Engineer: The starting design is an 83-residue minibinder against a phage gp6-like head-tail connector protein from Enterobacterales.

Target: MIPSLEELRAQCRIDVDEGADDVLLTIYAEAARDKAEKYLNLPLFDESVPEDADKGMVINASVKLAIMLAVGHWYENREQAREGQLSEIPMGFYSLLDDYRWGPGT

Starting binder: SEEEEDLKLLEEFLEENRDEFSEEVRELMKALPGTKDWPLIQADLRKFFKRMSSEDIAKFIGAVAKLAAKKAKKKKKKKKKKK

Here is the predicted structure of the unmutated complex.
Amino acid sequence: MIPSLEELRAQCRIDVDEGADDVLLTIYAEAARDKAEKYLNLPLFDESVPEDADKGMVINASVKLAIMLAVGHWYENREQAREGQLSEIPMGFYSLLDDYRWGPGT
Amino acid sequence: SEEEEDLKLLEEFLEENRDEFSEEVRELMKALPGTKDWPLIQADLRKFFKRMSSEDIAKFIGAVAKLAAKKAKKKKKKKKKKK
């Protein structure tokens, strides 16, 4: 998994051996990954793009950081979360992804 | 058990918010309590998110955050009870 659970714990300032919130971290990371895929207009892959895929990219350092920013933001605000807060993803998320957007009208 | 408490919390939340969530969101939320099979949960998240609008995904994430907050409050009460 990229980012790894250890990396997600570090992003959220959770002890390296503390797994109580691993479910929550994984849900946030997968949601951020999906948001990134939709913004990029590309499927994301951890290791390699399958040969039968029409398009895609491997998660690079910029995409990984974007996912981590979103997870950290949602985790920090989890007790105060309201409807609509998740539509206000950190601004750095989009900036990190802009160069990799796929398509004629990006 | 903790798993039984998570299922109870989920059922209460879904009942409180019956009309807010699409069928896809509800199906995904019902799949989550089985945390023992993490690779299967990741695959389900990716599968369901591809079928869901951005609005549905935002609602799902908000719901997860609300459930996590409720679970954290229950943990604090349990610690006080033990002490």
């Amino acid at each position: 998994m990229i980012p790894s659970l250890e990396e997600l714990r570090a992003q959220c300032r959770i002890d390296v051996d503390e797994g109580a919130d691993d479910v929550l971290l994984t849900i946030y990371a997968e949601a951020a990954r999906d948001k990134a895929e939709k913004y990029l207009n590309l499927p994301l892959f951890d290791e390699s793009v399958p040969e039968d895929a029409d398009k895609g990219m491997v998660i690079n350092a910029s995409v990984k950081l974007a996912i981590m920013l979103a997870v950290g933001h949602w985790y920090e605000n989890r007790e105060q979360a309201r409807e609509g807060q998740l539509s206000e993803i950190p601004m750095g998320f989009y900036s990190l992804l802009d160069d990799y957007r796929w398509g004629p009208g990006t | 058990s903790e798993e039984e408490e998570d299922l109870k919390l989920l059922e209460e939340f879904l009942e409180e918010n019956r009309d807010e969530f699409s069928e896809e969101v509800r199906e995904l939320m019902k799949a989550l309590p089985g945390t023992k099979d993490w690779p299967l949960i990741q695959a389900d998240l990716r599968k369901f998110f591809k079928r869901m609008s951005s609005e549905d995904i935002a609602k799902f994430i908000g719901a997860v955050a609300k459930l996590a907050a409720k679970k954290a409050k229950k943990k604090k009460k349990k610690k006080k009870k033990k002490k």

How does it sit?

Analyst: All structures and binding effects here are computed by a structure prediction model, not measured in a laboratory. On the binder's third helix, Trp38 rests on target Val23 and Thr26, while Gln42, Leu45, Arg46 and Phe49 surround target Glu30. On its fourth helix, Phe60 and Val64 cover target Ile27, Ile61 meets a patch around target Tyr28, and Ala68 touches target Leu24. This design is our first baseline.

Engineer: The first trial makes the binder changes Phe49→Arg, Ile57→Asn and Ala65→Tyr. What do the old residues touch, and what happens?

Analyst: Phe49 lies against target Glu30, Ala31 and Asp34, with a backbone hydrogen bond to Lys38. Ile57 grazes target Ala31, Asp34 and Lys38, and Ala65 skims target Tyr28, Arg78 and Ala81. The combination is predicted to be strongly deleterious. No reliable pose emerges. Losing hydrophobic surface may be responsible, but no single change can be blamed.

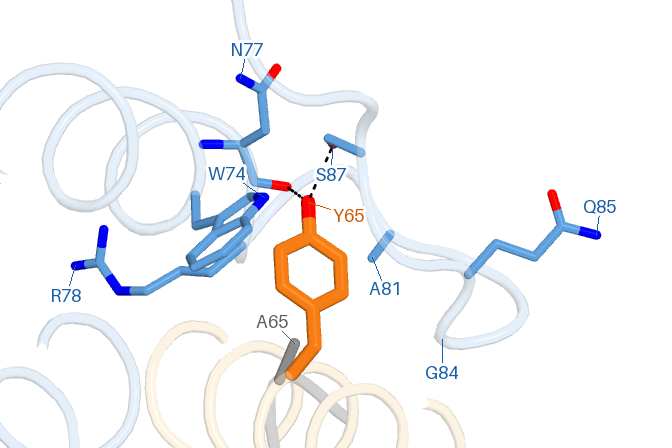
Ala65→Tyr, with the old side chain gray, the new one orange, and target residues including Trp74, Arg78 and Ala81 blue. Only one of the repeated predictions is pictured each time, with dashes for its possible hydrogen bonds; the discussion ignores those that don't recur across predictions.

Engineer: What about Ala72→Arg, on the fourth helix?

Analyst: Ala72 has no lasting contact with the target. The change is predicted to be neutral, so the baseline stands. Arg72 forms salt bridges with target Asp21 and Glu79, and binder Ala65 settles against target Arg78. The new arginine also approaches Arg78, and repulsion between them may cancel the gain.

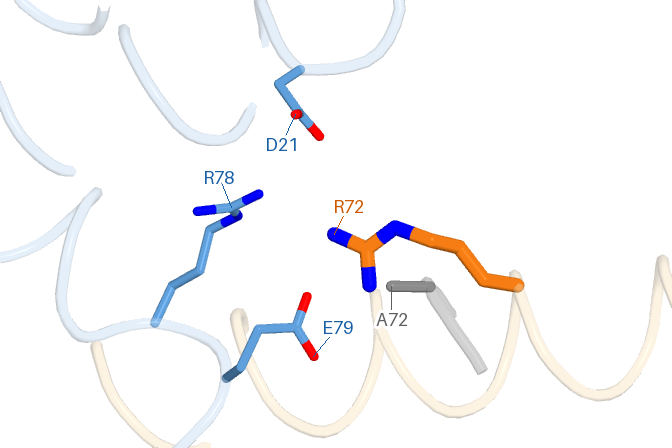
Ala72→Arg with target Asp21, Arg78 and Glu79.

Engineer: And Trp38→Lys, replacing the ring that covers target Val23 and Thr26?

Analyst: Computed binding holds about level, and the change is not kept. Lys38 gives up both contacts and reaches target Leu5 instead, which suggests that a large aromatic ring is dispensable here.

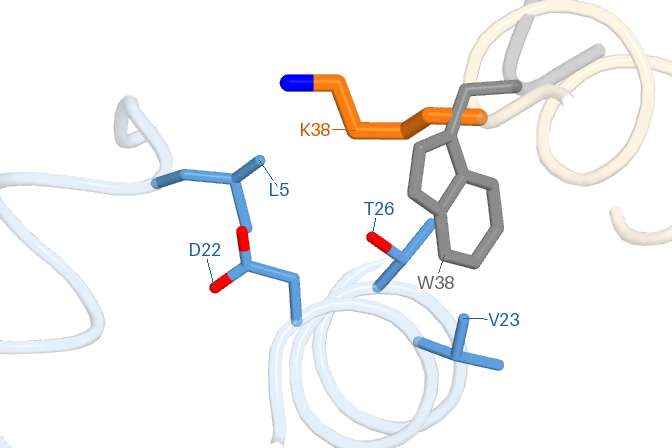
Trp38→Lys with target Leu5, Asp22, Val23 and Thr26.

Engineer: How does Leu45→Lys fare?

Analyst: Leu45 presses against target Ile27 and Glu30 from the third helix. Computed binding goes down sharply. The binder can no longer be placed with confidence, plausibly because a charged group is costly to bury against the hydrophobic side chain of target Ile27.

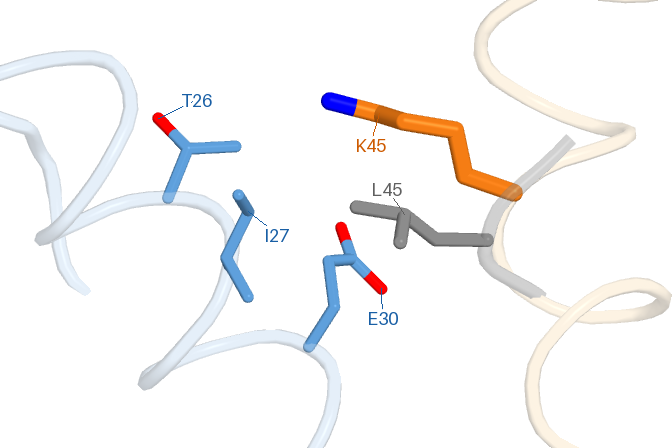
Leu45→Lys with target Thr26, Ile27 and Glu30.

Engineer: What does Lys66→Ala do?

Analyst: Lys66 sits on the fourth helix without a steady target partner. Shortening it is predicted to be harmless, though no improvement on the baseline. Ala66 only brushes target Arg82, and contact with target Thr26 passes from binder Gln42 to Leu45. The lysine apparently contributes little.

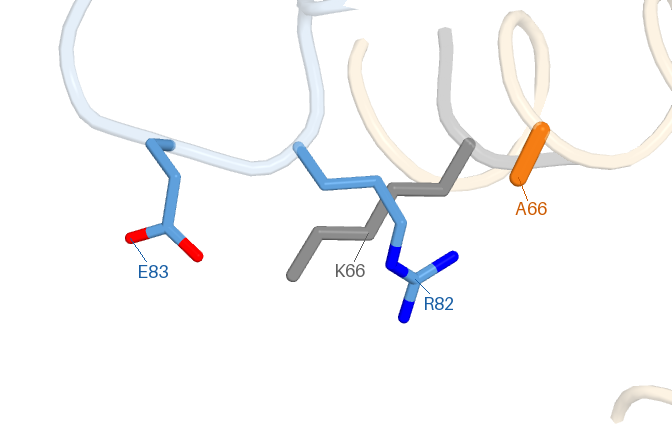
Lys66→Ala with target Arg82 and Glu83.

Engineer: What happens with Arg46→Ile?

Analyst: Arg46 forms a salt bridge with target Glu30 and lies against both it and target Arg33, despite the latter's like charge. The predicted effect is strongly negative. No dependable pose remains. Isoleucine cannot pair with glutamate, so the lost salt bridge likely outweighs any relief from repulsion.

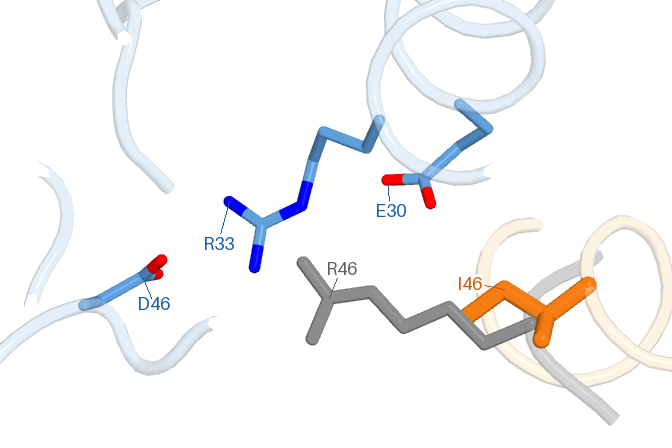
Arg46→Ile with target Glu30, Arg33 and Asp46.

Engineer: One helical turn away is Gln42→Arg. How does that compare?

Analyst: Gln42 touches target Thr26 and hydrogen-bonds to Glu30. Affinity is expected to stay about the same, so glutamine remains. Arg42 makes a salt bridge with target Glu30, contacts Met1 and Thr26, and hydrogen-bonds to the backbone of Ile2 and Pro3. The pose shifts, bringing binder Leu7 onto target Val23 and binder Trp38 onto target Leu5 and Asp22. The contacts do not explain why this yields no gain.

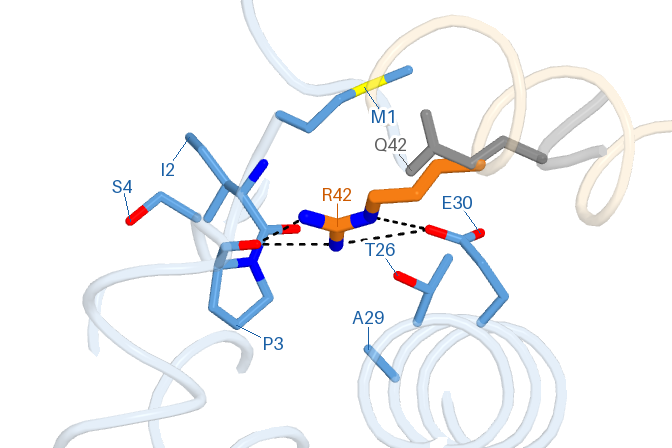
Gln42→Arg with target Met1, Ile2, Pro3, Thr26 and Glu30.

Engineer: What about Phe49→Lys, where the ring spans target Glu30, Ala31 and Asp34?

Analyst: That is predicted to be very harmful. The complex has no trustworthy arrangement. Although the two acidic neighbours might seem to invite a lysine, the site probably needs a broad nonpolar group over the small target Ala31.

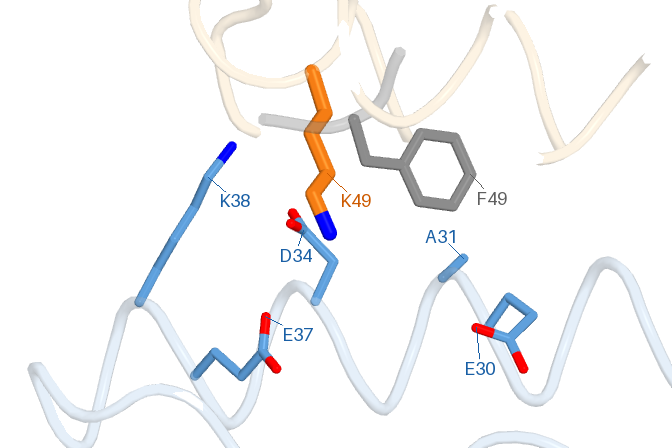
Phe49→Lys, overlaid on the baseline pose, with target Glu30, Ala31, Asp34 and Lys38.

Engineer: And Gly62→Val, on the fourth helix?

Analyst: Gly62 makes only glancing contact with target Leu86. The predicted effect is neutral, leaving the baseline in place. Val62 just reaches target Ala81 and Leu86, perhaps too lightly to matter. Elsewhere, binder Lys50 gains a salt bridge with target Glu37.

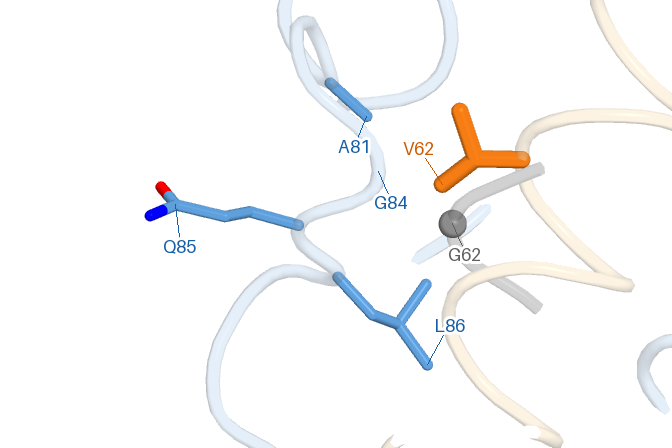
Gly62→Val with target Ala81, Gly84, Gln85 and Leu86.

Engineer: How do Arg46→Tyr, Ala58→Arg and Ala68→Leu do together?

Analyst: Arg46 pairs with target Glu30. On the fourth helix, Ala58 has no regular partner and Ala68 rests on target Leu24. The set is expected to reduce affinity greatly. With no credible pose, the new contacts are unknown. Losing the salt bridge would fit the Arg46→Ile result, but the other changes may contribute.

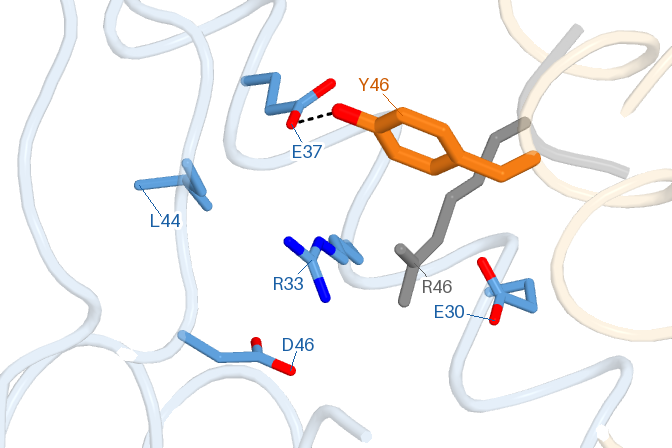
Arg46→Tyr with target Glu30, Arg33 and Glu37.

Engineer: What does Lys50→Ala do on the third helix?

Analyst: Lys50 merely skims target Asp34. Computed binding is essentially unchanged, and the alanine is not adopted. It grazes the same residue, so this position seems peripheral.

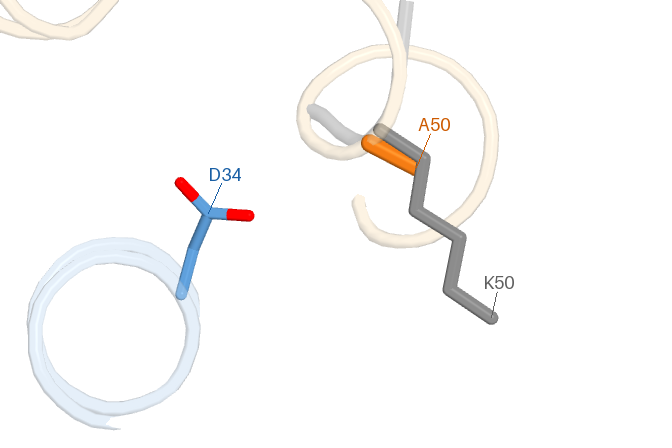
Lys50→Ala with target Asp34.

Engineer: And Ile61→Tyr?

Analyst: Ile61 nestles among target Tyr28, Ala31, Trp74 and Leu86. The change is predicted to be deleterious. The binder's placement becomes uncertain, possibly because a larger, rigid ring with a polar tip fits this mostly hydrophobic patch poorly.

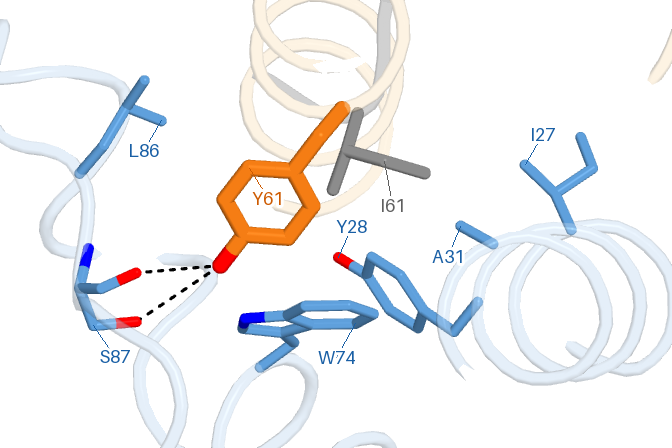
Ile61→Tyr with target Tyr28, Ala31, Trp74 and Leu86.

Engineer: The next trial combines Gly62→Ile, Val64→Ile and Ala65→Glu, all on the fourth helix. What is the outcome?

Analyst: Gly62 brushes target Leu86, Val64 rests on target Ile27, and Ala65 lightly touches target Tyr28, Arg78 and Ala81. Computed binding goes up, and all three changes enter the baseline.

Ile62 lies against target Ala81 and the loop residues Gly84, Gln85 and Leu86, while Ile64 stays on target Ile27. Glu65 hydrogen-bonds to target Tyr28, forms a salt bridge with Arg82, and contacts Leu24 and Ala81. Binder Ile61 loses contact with target Ala31. Better coverage of the loop and the new polar pairing could both help, but their shares cannot be separated.

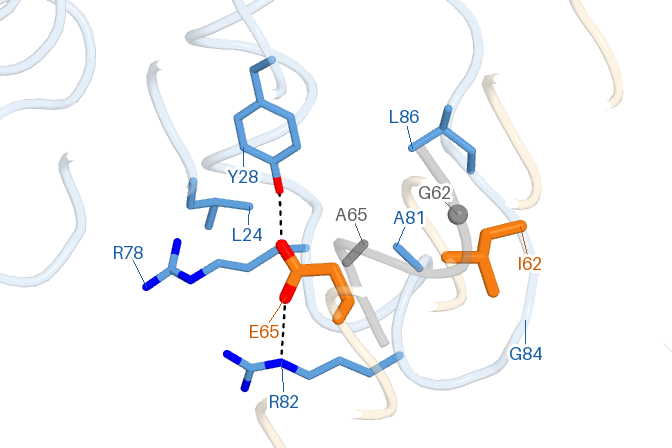
Ala65→Glu and Gly62→Ile with target Tyr28, Ala81, Arg82, Gly84 and Leu86.

Engineer: From that baseline, what about Arg46→Trp, Ile61→Ala and Ile62→Tyr?

Analyst: Arg46 still pairs with target Glu30, Ile61 touches target Tyr28 and Leu86, and Ile62 covers target Ala81 and the adjoining loop. The predicted effect is negative and large. No pose is convincing. The trial removes a salt bridge partner, shrinks one hydrophobic side chain and enlarges another, and any of these might be responsible.

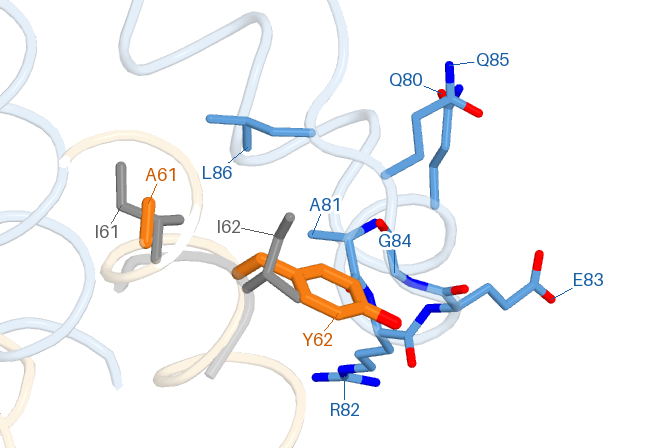
Ile62→Tyr and Ile61→Ala, overlaid on the baseline pose, with target Ala81, Gly84, Gln85 and Leu86.

Engineer: And Lys50→Arg with Ile64→Glu and Glu65→Arg?

Analyst: Lys50 grazes target Asp34, Ile64 covers target Ile27, and Glu65 bonds with target Tyr28 and Arg82. Together the changes are predicted to be severely harmful. They leave no reliable pose to inspect. A charge against target Ile27 and an arginine facing target Arg82 are both plausible causes, though neither is tested alone.

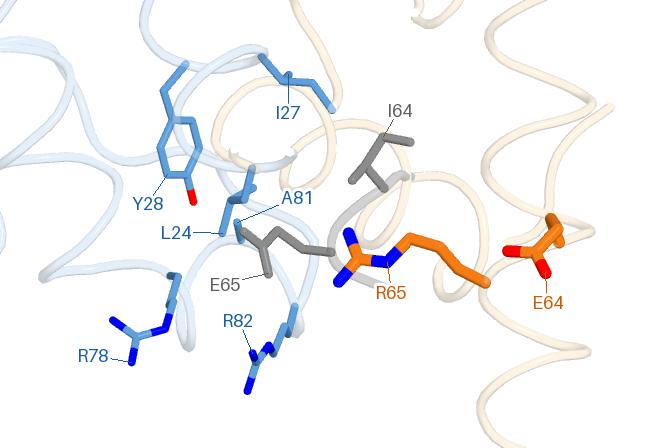
Glu65→Arg and Ile64→Glu, overlaid on the baseline pose, with target Ile27, Tyr28, Arg78 and Arg82.

Engineer: How does Phe49→Leu compare?

Analyst: The ring still spans target Glu30, Ala31 and Asp34. Replacing it is expected to reduce affinity. Leu49 keeps target Glu30 and Asp34 but misses Ala31. Binder Glu65 loses its salt bridge with target Arg82 and its contact with Leu24 while settling against Tyr28, and binder Ile61 picks up target Trp74. Leucine preserves a pose where lysine did not, suggesting that nonpolar character matters here, with the ring's size adding something further.

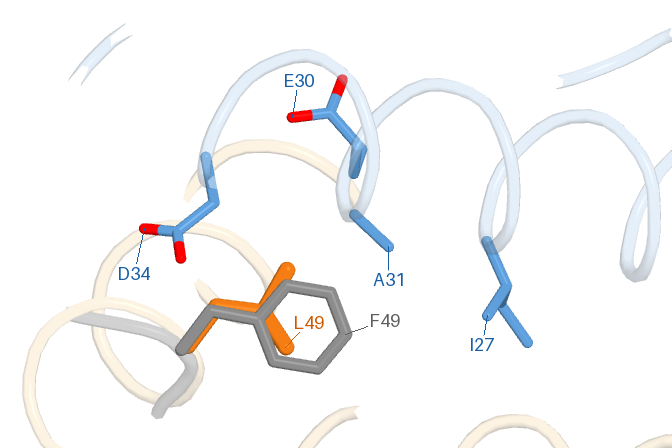
Phe49→Leu with target Ile27, Glu30, Ala31 and Asp34.

Engineer: What about reversing a charge with Lys66→Glu?

Analyst: In this baseline, Lys66 leans on target Arg82. The reversal is predicted to be neutral and is not carried forward. Glu66 scarcely reaches that arginine, and binder Glu65 loses its close packing with target Leu24, Ala81 and Arg82. An opposite charge nearby seems to offer little when no new salt bridge forms.

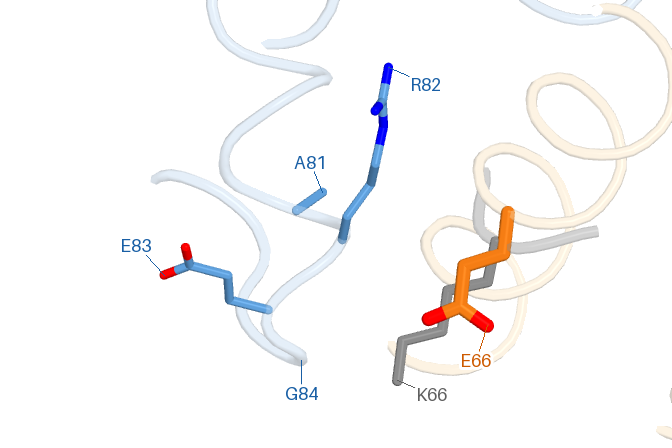
Lys66→Glu with target Ala81, Arg82, Glu83 and Gly84.

Engineer: And Trp38→Leu?

Analyst: Trp38 now touches target Val23 and Ile27. The change is predicted to be beneficial and joins the baseline. Leu38 fits against target Asp22 and Val23, and binder Ile41 also reaches Val23, although binder Glu65 loses target Leu24. A compact hydrophobic side chain may let the third helix settle around target Val23, a contact that lysine at this position gave up.

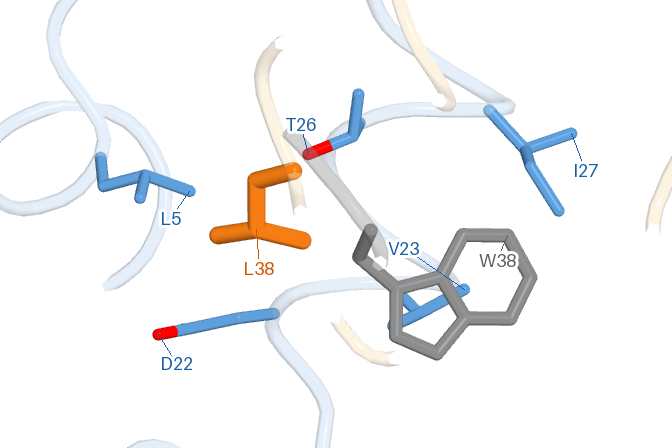
Trp38→Leu with target Asp22, Val23, Thr26 and Ile27.

Engineer: Which design comes out best overall?

Analyst: The one carrying Trp38→Leu, Gly62→Ile, Val64→Ile and Ala65→Glu. Its predicted binding is far better than the starting design's, and its interface is modelled with moderate confidence.

Final binder: SEEEEDLKLLEEFLEENRDEFSEEVRELMKALPGTKDLPLIQADLRKFFKRMSSEDIAKFIIAIEKLAAKKAKKKKKKKKKKK

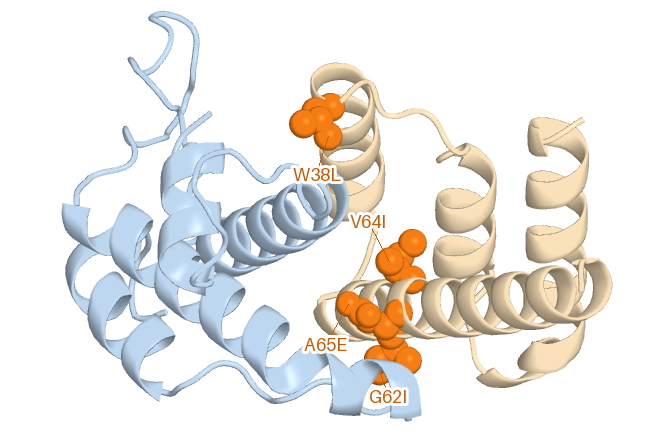
The final complex, with the target pale blue, the binder pale orange and the side chains that differ from the start as orange spheres.

Engineer: So what does this target want from a binder?

Analyst: The predictions favor hydrophobic cover over target Val23, Ile27, Tyr28 and Ala31. Binder Leu38 and Ile41 take Val23, while binder Leu45, Phe60 and Ile64 surround Ile27. Over Ala31, binder position 49 does best with phenylalanine, and beside Tyr28, position 61 prefers isoleucine to tyrosine.

They also favor matched charges alongside that surface, most clearly binder Arg46 against target Glu30. Binder Glu65, facing target Tyr28 and Arg82, and Ile62, on the target loop, are supported as a group with Ile64.

The predictions argue against putting charge into the hydrophobic contacts at binder positions 45, 49 and probably 64, shrinking Phe49, or giving up Arg46. Extra salt bridges from binder positions 42 and 72 bring no computed gain, and neither do the single changes at 50 and 66.